# Fitting a nanobody to the strands and loops of a ChsH2 OB-fold protein

A surface that mixes greasy side chains, exposed backbone and a carboxylate sets a binder an awkward problem: it must cover the nonpolar parts without leaving buried polar groups unpaired. The surface here belongs to the ChsH2 C-terminal OB-fold domain-containing protein of Desulfotruncus arcticus, and the binder is a 116-residue nanobody. Every structure and binding outcome below is computed, not measured.

Target sequence: MNYLTCLKCEKCGKINMLPAIHCRNCGYGQLNEINFSEGALYSYTKIHVPPDGWNSTTPYIVGVIELEKGSLVSALYSGEKDALTVGNRVNLMLKDERLFFW

Starting nanobody: EVQLVESGGGLVQAGGSLGLSCSASGLTLSNYLNGWYRQAPGKQREFVARIDNAGSTNYADTVKGRFTISRDNAKNTVYLQMNSLKPEDTAVYYCSSLKQYSPRYWGQGTLVTVSS

Structure prediction before any mutation:
Amino acid sequence: MNYLTCLKCEKCGKINMLPAIHCRNCGYGQLNEINFSEGALYSYTKIHVPPDGWNSTTPYIVGVIELEKGSLVSALYSGEKDALTVGNRVNLMLKDERLFFW
Amino acid sequence: EVQLVESGGGLVQAGGSLGLSCSASGLTLSNYLNGWYRQAPGKQREFVARIDNAGSTNYADTVKGRFTISRDNAKNTVYLQMNSLKPEDTAVYYCSSLKQYSPRYWGQGTLVTVSS
């Protein structure tokens, strides 16, 4: 199972990250599970100097992926160099407790 | 190697009670969102109850007031106490543990049959 699991609010539709069990937008207590294996590339940035304790090869790319309108998540790029286009559909995958896109 | 093992299922008369347990190995349950789900024959799996890492709880409307989820951190076990059982509660009951960016874990399930 390689997709990202979130909780979607039954009342307002906002996507909530775990471990929230009440909607962070409206407080409603009925959240339905929803899974994502793709999204739209919203923005990205190249990281040359990683945060302290980070063990990634530099430089690397972090993307912001839109799961649904107004619901954004960060992921690490694992695709071909210079293949990024903002607005394109991208795949999402969990691997080694990290979210990747390409 | 993560393992979730449900126990406590069986046959019970309508109006009766049954307690389910889910014991975990290979993970610490208090670090996860823990939940009970059920699947009746020919139906999709549905949410029953969840308890977060801080102990806050959440229930499906169909079981609210009758079922209680709890967790014993020392035993690394989550429970579902089911009271006032109805024939429509008949299902295989699964426990599941979920943490953001981790794989979702499932138990193998335990059958609960509620007879009229």
């Amino acid at each position: 199972m390689n997709y990202l699991t979130c909780l979607k609010c039954e009342k307002c539709g906002k996507i909530n990250m775990l471990p929230a069990i009440h909607c962070r937008n409206c407080g409603y207590g009925q959240l339905n599970e929803i899974n994502f294996s793709e999204g739209a590339l919203y923005s990205y940035t190249k990281i040359h100097v990683p945060p302290d304790g980070w063990n990634s090869t530099t430089p690397y790319i972090v993307g912001v992926i839109e799961l649904e309108k107004g619901s954004l998540v960060s992921a690490l790029y694992s695709g071909e160099k210079d293949a990024l286009t903002v607005g394109n559909r991208v795949n999402l995958m969990l691997k080694d407790e990290r979210l990747f896109f390409w | 190697e993560v393992q979730l093992v449900e126990s406590g299922g069986g046959l019970v008369q309508a109006g009766g009670s049954l307690g389910l347990s889910c014991s975990a190995s290979g993970l610490t349950l208090s670090n996860y969102l823990n939940g009970w789900y059920r699947q009746a024959p020919g139906k999709q799996r549905e949410f029953v109850a969840r308890i977060d890492n801080a102990g806050s709880t959440n229930y499906a409307d169909t079981v609210k007031g009758r079922f209680t989820i709890s967790r014993d951190n020392a035993k690394n076990t989550v429970y579902l106490q089911m009271n006032s059982l109805k024939p429509e509660d008949t299902a295989v009951y699964y426990c599941s543990s979920l943490k953001q960016y981790s794989p979702r874990y499932w138990g193998q399930g335990t059958l609960v049959t509620v007879s009229s």

Numbering runs sequentially along each chain, with no antibody scheme. Initially, the binder's CDR1 and CDR2 gather around target Ile21, while CDR3 lies against Leu4, Thr5, Met17, Leu18 and their neighbours. Binder Tyr37, Arg50 and Arg104 all engage target Glu33. Each design modifies the best so far, the working design, and the changes always refer to binder residues.

## From CDR3 to the target's loops

The first design is Ser102Trp/Arg104Lys, and its predicted hold on the target is far looser than that of the starting nanobody. Ser102 only grazes target Leu94 and Glu97, while Arg104 forms a salt bridge with Glu33. The variant has no reliable pose, so we cannot separate the bulk of tryptophan from the loss of arginine's guanidinium.

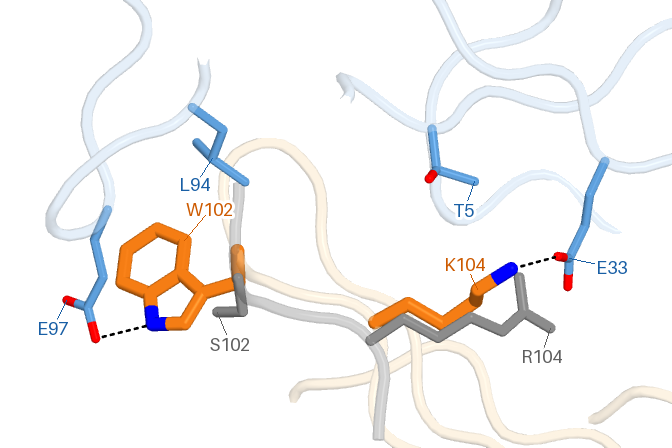
Ser102Trp/Arg104Lys near target Thr5, Glu33, Leu94 and Glu97, with old side chains gray, new ones orange and target residues blue. Each close-up shows one of several predicted models, with close polar atoms joined by dashes; the description keeps to bonds found in a majority of the models.

The Leu33Ile/Asn58Gln changes increase the binder's predicted affinity. In CDR1, Leu33 packs against target Ile21, whereas the branched Ile33 also meets Leu18 and Pro19. In CDR2, Asn58 hydrogen-bonds to the target's Gly29 backbone; the longer Gln58 instead rests on Gly29 and Gln30 and hydrogen-bonds to Gln30 and the Leu31 backbone. Either change could be responsible, and both enter the working design.

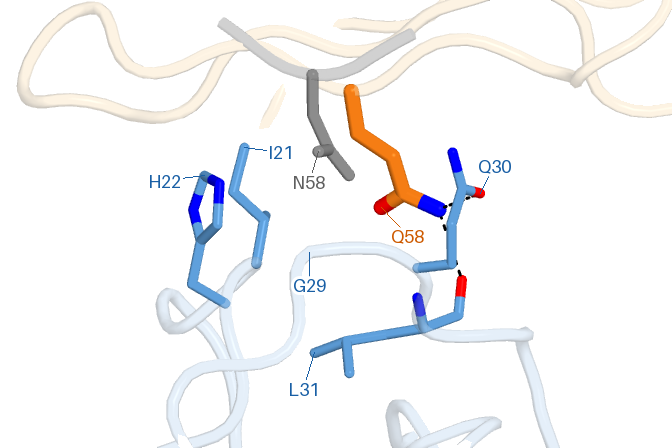
Asn58Gln beside target Gly29, Gln30 and Leu31.

## Backbone partners and polar contacts

For Gln100Pro, computed binding is much weaker than the working design's. Gln100, in CDR3, hydrogen-bonds to the backbones of target Thr5 and Leu18 and packs against Met17 and Leu18. Proline, which cannot donate a hydrogen bond, keeps only the Leu18 packing. Binder Asn53 also loses target Pro19, and Gln58 its bond to Gln30, suggesting a wider disturbance.

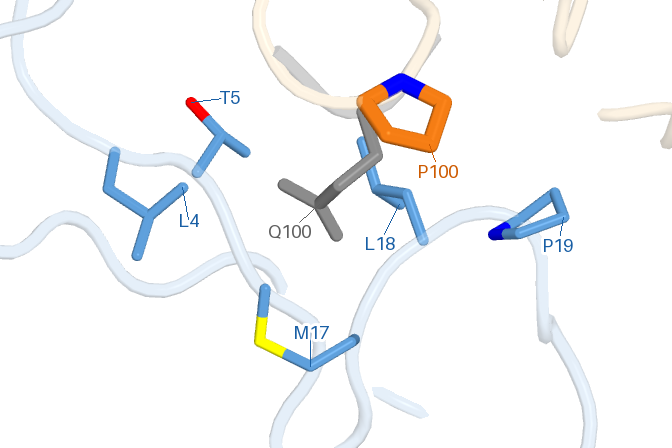
Gln100Pro with target Thr5, Met17 and Leu18.

Asp52Ile/Gln100Met is predicted to hold the target more loosely. Ile52, in CDR2, packs on target Ile21 as aspartate does, although binder Ile33 loses that contact. Met100 lies against target Leu4, Met17 and Leu18 but makes none of glutamine's backbone bonds. That may be the cost, though neither change is isolated.

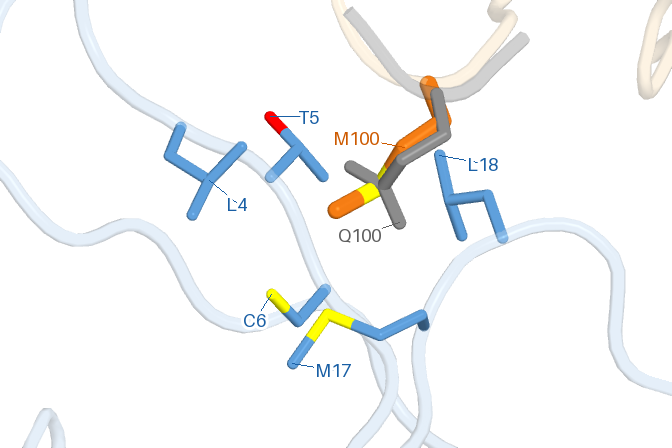
Gln100Met among target Leu4, Thr5, Met17 and Leu18.

Arg50Gln/Ser102Tyr sharply decreases modelled affinity. Arg50, in CDR2, packs against target Ile21, bonds to the Leu31 backbone and pairs with Glu33. Glutamine is shorter and cannot form a salt bridge, while tyrosine adds bulk at the peripheral position 102. No trustworthy pose emerges to apportion the loss.

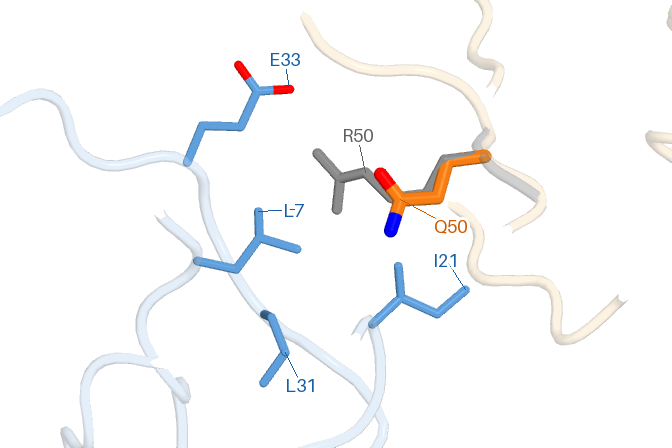
Arg50Gln laid onto the earlier design's pose, near target Ile21, Leu31 and Glu33.

With Gln58Tyr/Arg104Lys, predicted binding falls far below the working design's, and the binder finds no convincing placement. The pair replaces both the amide that bonds to target Gln30 and Leu31 and an arginine facing Glu33. Lys104 has now appeared in two poor designs, so charge alone may not suffice there, but it is never tested by itself.

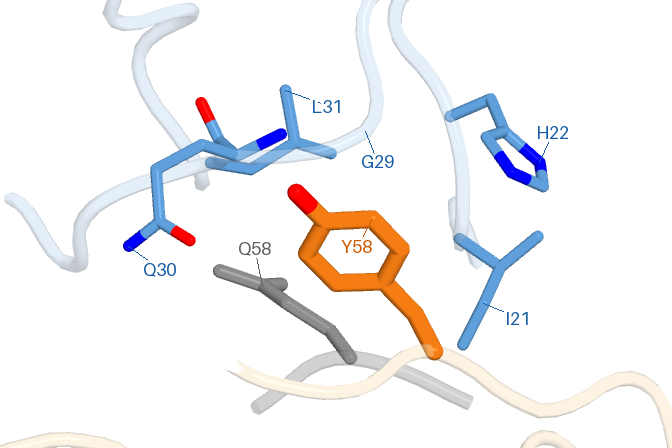
Gln58Tyr beside target Gly29, Gln30 and Leu31.

## CDR3 and the hydrophobic patches

The computed grip of Leu98Asp/Ser102Met is far looser, with no dependable pose. Leu98, in CDR3, covers target Thr5 and Leu18, where a carboxylate would probably pay heavily for shedding water. Methionine in place of the barely engaged Ser102 may also contribute.

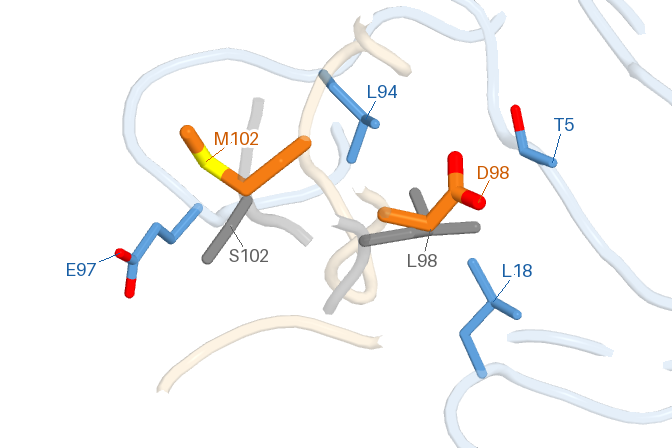
Leu98Asp/Ser102Met near target Thr5, Leu18, Leu94 and Glu97.

Ile33Thr/Tyr101Ser greatly lowers predicted affinity, and the model cannot place the binder with confidence. Ile33 covers target Leu18, Pro19 and Ile21, and the CDR3 residue Tyr101 covers Leu4, Leu94 and Leu99. Smaller, more polar replacements presumably serve these greasy patches poorly.

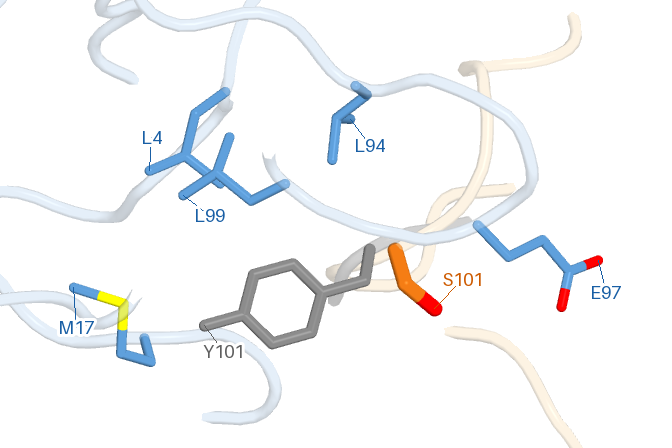
Tyr101Ser facing target Leu4, Leu94 and Leu99.

Gln100Val is expected to bind more weakly than the working design. Valine retains target Leu18 but loses Met17 and the backbone bonds, and binder Gln58 no longer packs on Gln30. Proline, methionine and valine all lack a side-chain amide, which suggests that glutamine's hydrogen bonding matters here.

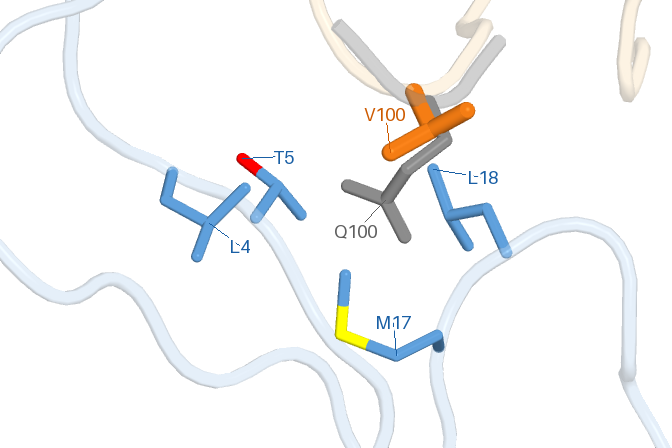
Gln100Val with target Thr5, Met17 and Leu18.

Tyr101Gly has a far looser predicted hold and no settled pose. This change stands alone, so position 101 is responsible. Glycine leaves nothing to lay against target Leu4, Leu94 and Leu99, and may also make CDR3 more floppy.

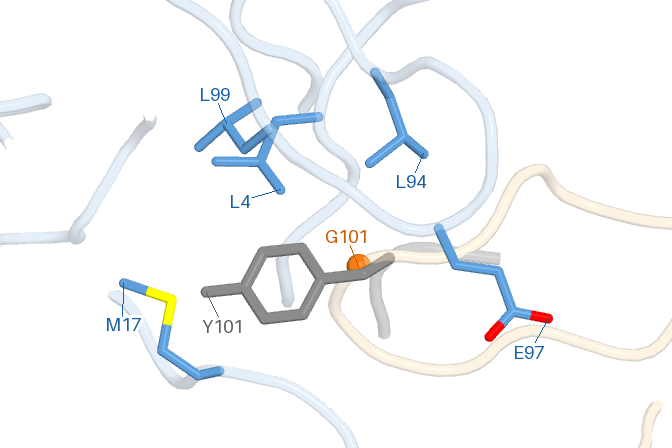
Tyr101Gly facing target Leu4, Leu94 and Leu99.

Asn53Gln/Tyr101Ile decreases computed affinity by a wide margin. Gln53, in CDR2, keeps asparagine's contact with target Pro19, but Ile101 leaves the leucines and meets only Glu97. Binder Ile33 and Arg50 also lose target Ile21, and Arg50 its bond to Leu31. Hydrophobicity without the ring's reach may be insufficient, although Gln53 could share the blame.

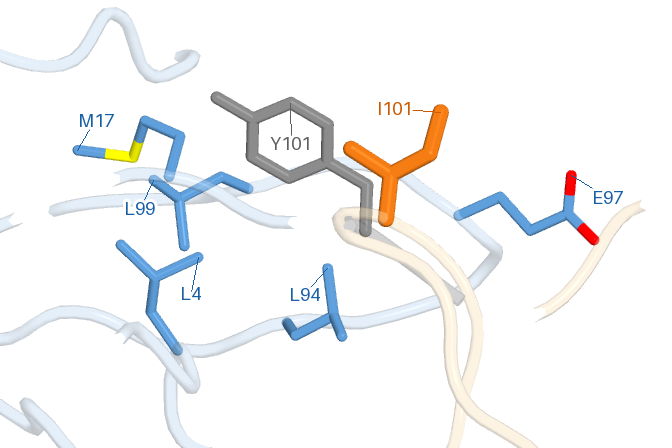
Tyr101Ile near target Leu4, Leu94, Glu97 and Leu99.

## The rim and the CDR3 footprint

The predicted binding of Tyr59Lys is on par with the working design's. This CDR2 position hydrogen-bonds to target Gln30 through its own backbone, which lysine does equally well. Tyr59 stays.

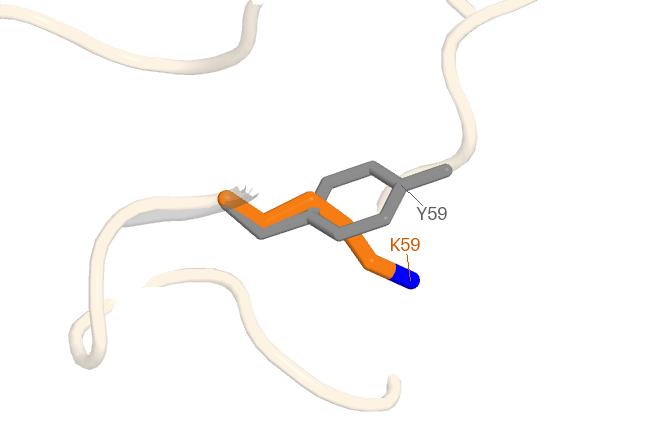
Tyr59Lys, with no target residue close enough to be drawn.

Leu98Trp/Ser102Ala holds the target less firmly in the model. Trp98 keeps leucine's contacts with target Thr5 and Leu18 and extends to Glu33, while Ala102, like serine, just brushes Leu94 and Glu97. However, binder Asn53 loses its packing on Pro19, as does Gln58 on Gln30. The large indole may tilt the binder away from these loops.

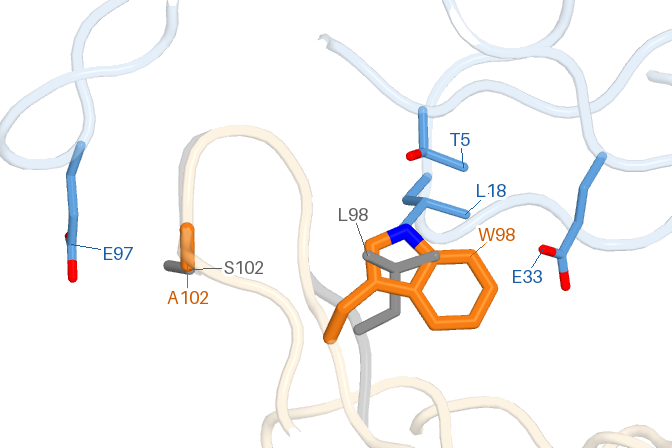
Leu98Trp/Ser102Ala near target Thr5, Leu18, Glu33 and Glu97.

Asp52Asn/Tyr101Asp brings a large drop in predicted affinity. The pose shifts, and neither new residue keeps a steady contact, giving up target Ile21 and the leucine patch respectively. Binder Gln100 also loses its bond to Thr5. A carboxylate seems a poor match for leucines, but this pair cannot separate the two effects.

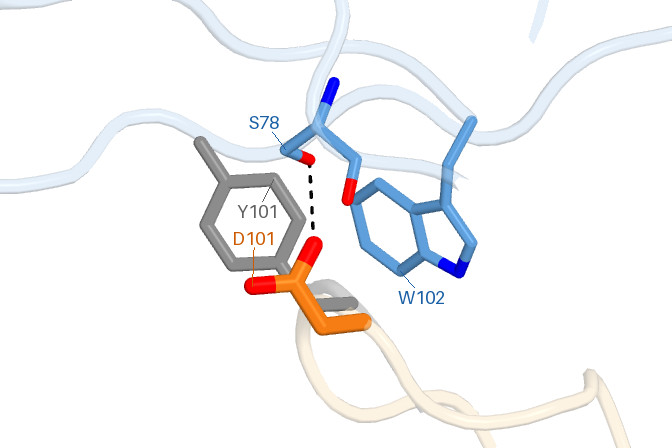
Tyr101Asp with the old binder laid onto the new pose, near target Ser78 and Trp102.

## Around the target's Pro19 and Ile21

Asp52Asn alone gives stronger predicted binding than the working design and is carried forward. Asn52 keeps the packing on target Ile21 and adds a hydrogen bond to the Pro19 backbone. Its amide can donate to a carbonyl, as aspartate cannot, and removing a charge beside nonpolar residues probably helps too. The preceding loss therefore points to Tyr101Asp.

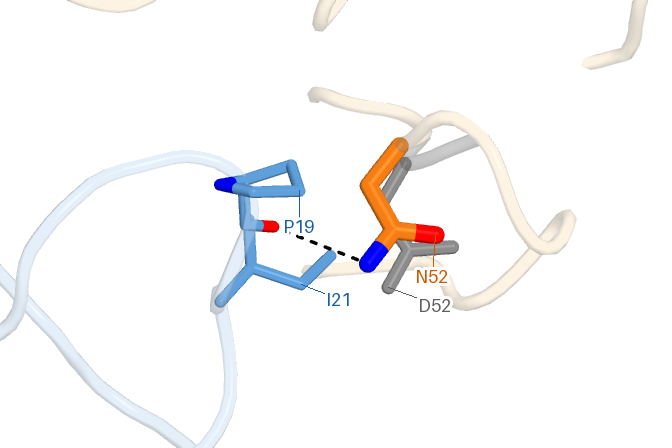
Asp52Asn beside target Pro19 and Ile21.

The modelled hold of Ser56Phe/Ser102Thr is looser than that of the new working design. Ser56, in CDR2, touches target Ile21, and phenylalanine adds His22. Thr102 remains as marginal as serine. The contacts do not explain the decline.

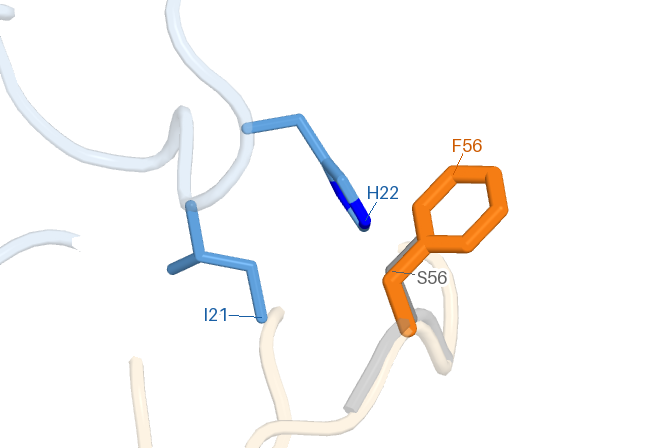
Ser56Phe against target Ile21 and His22.

Ser56Asn leaves predicted affinity essentially unchanged. Asparagine still packs on target Ile21, and the backbone of binder Thr57 gains a hydrogen bond to His22, without evident benefit. Ser56 is retained.

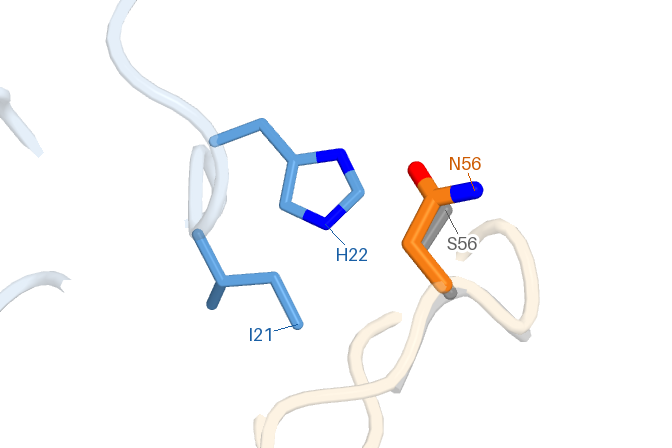
Ser56Asn beside target Ile21 and His22.

Lys99Gln is computed to bind about as well as the working design. Both side chains at this CDR3 position merely skim target Leu18, so the charge appears unimportant. Lys99 stays.

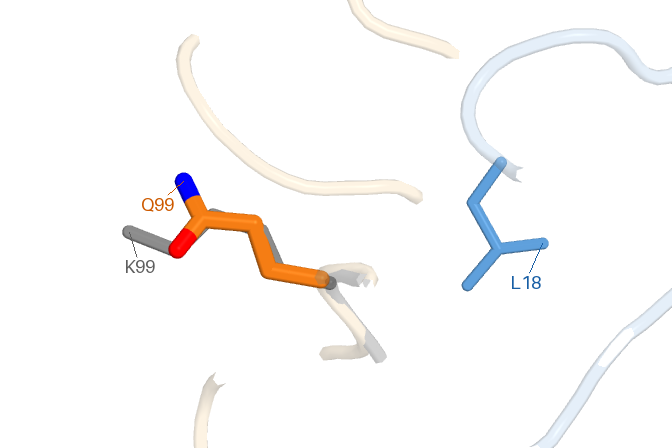
Lys99Gln near target Leu18.

Asn52Tyr/Tyr59Asn has a much looser predicted grip. Tyr52 packs against target Pro19, Ala20 and Ile21 and trades the Pro19 backbone bond for one to Ala20. Yet binder Ile33, Arg50 and Ser56 all lose Ile21, as though the ring had wedged them away. Asn59 also loses the backbone bond to Gln30 and scarcely touches it, so both changes are suspect.

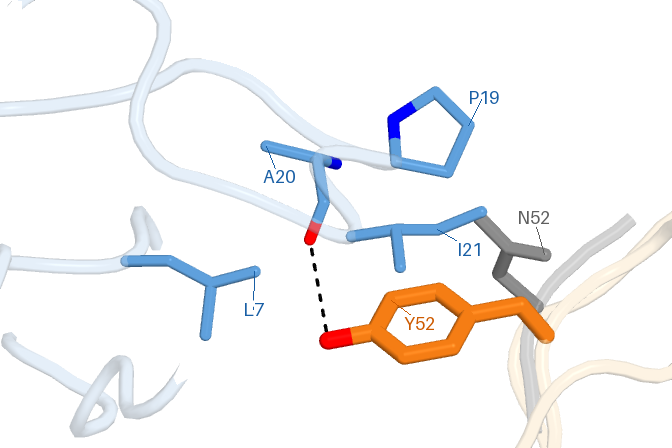
Asn52Tyr among target Pro19, Ala20 and Ile21.

## The whole interface

The best design carries Leu33Ile/Asp52Asn/Asn58Gln. It is predicted to bind far better than the starting nanobody, with moderate confidence in the modelled interface.

Final nanobody: EVQLVESGGGLVQAGGSLGLSCSASGLTLSNYINGWYRQAPGKQREFVARINNAGSTQYADTVKGRFTISRDNAKNTVYLQMNSLKPEDTAVYYCSSLKQYSPRYWGQGTLVTVSS

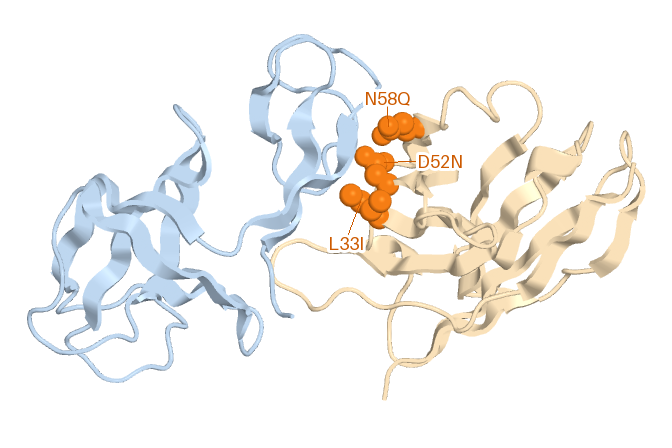
The final complex, with the target pale blue, the binder pale orange and the side chains that differ from the start as orange spheres.

The predictions favor close nonpolar cover for the target's greasy patches: binder Tyr101 over Leu4, Leu94 and Leu99, Leu98 over Thr5 and Leu18, and Ile33 over Leu18, Pro19 and Ile21. They favor neutral amides at exposed target backbone, with Gln100 at Thr5 and Leu18, Asn52 at Pro19 and Gln58 at Leu31. Binder Arg50 and Arg104, supported by Tyr37, answer target Glu33. The evidence is cleanest for positions 52, 100 and 101, which were changed singly.

Binder positions 56, 59 and 99 each tolerate the polar replacement tried alone, with no predicted gain. The models argue against removing the ring at 101 or the amide at 100. More tentatively, they disfavor carboxylates on the leucine patches and bulky aromatics at 52, 56 or 98, where touching more of the target comes with weaker predicted binding.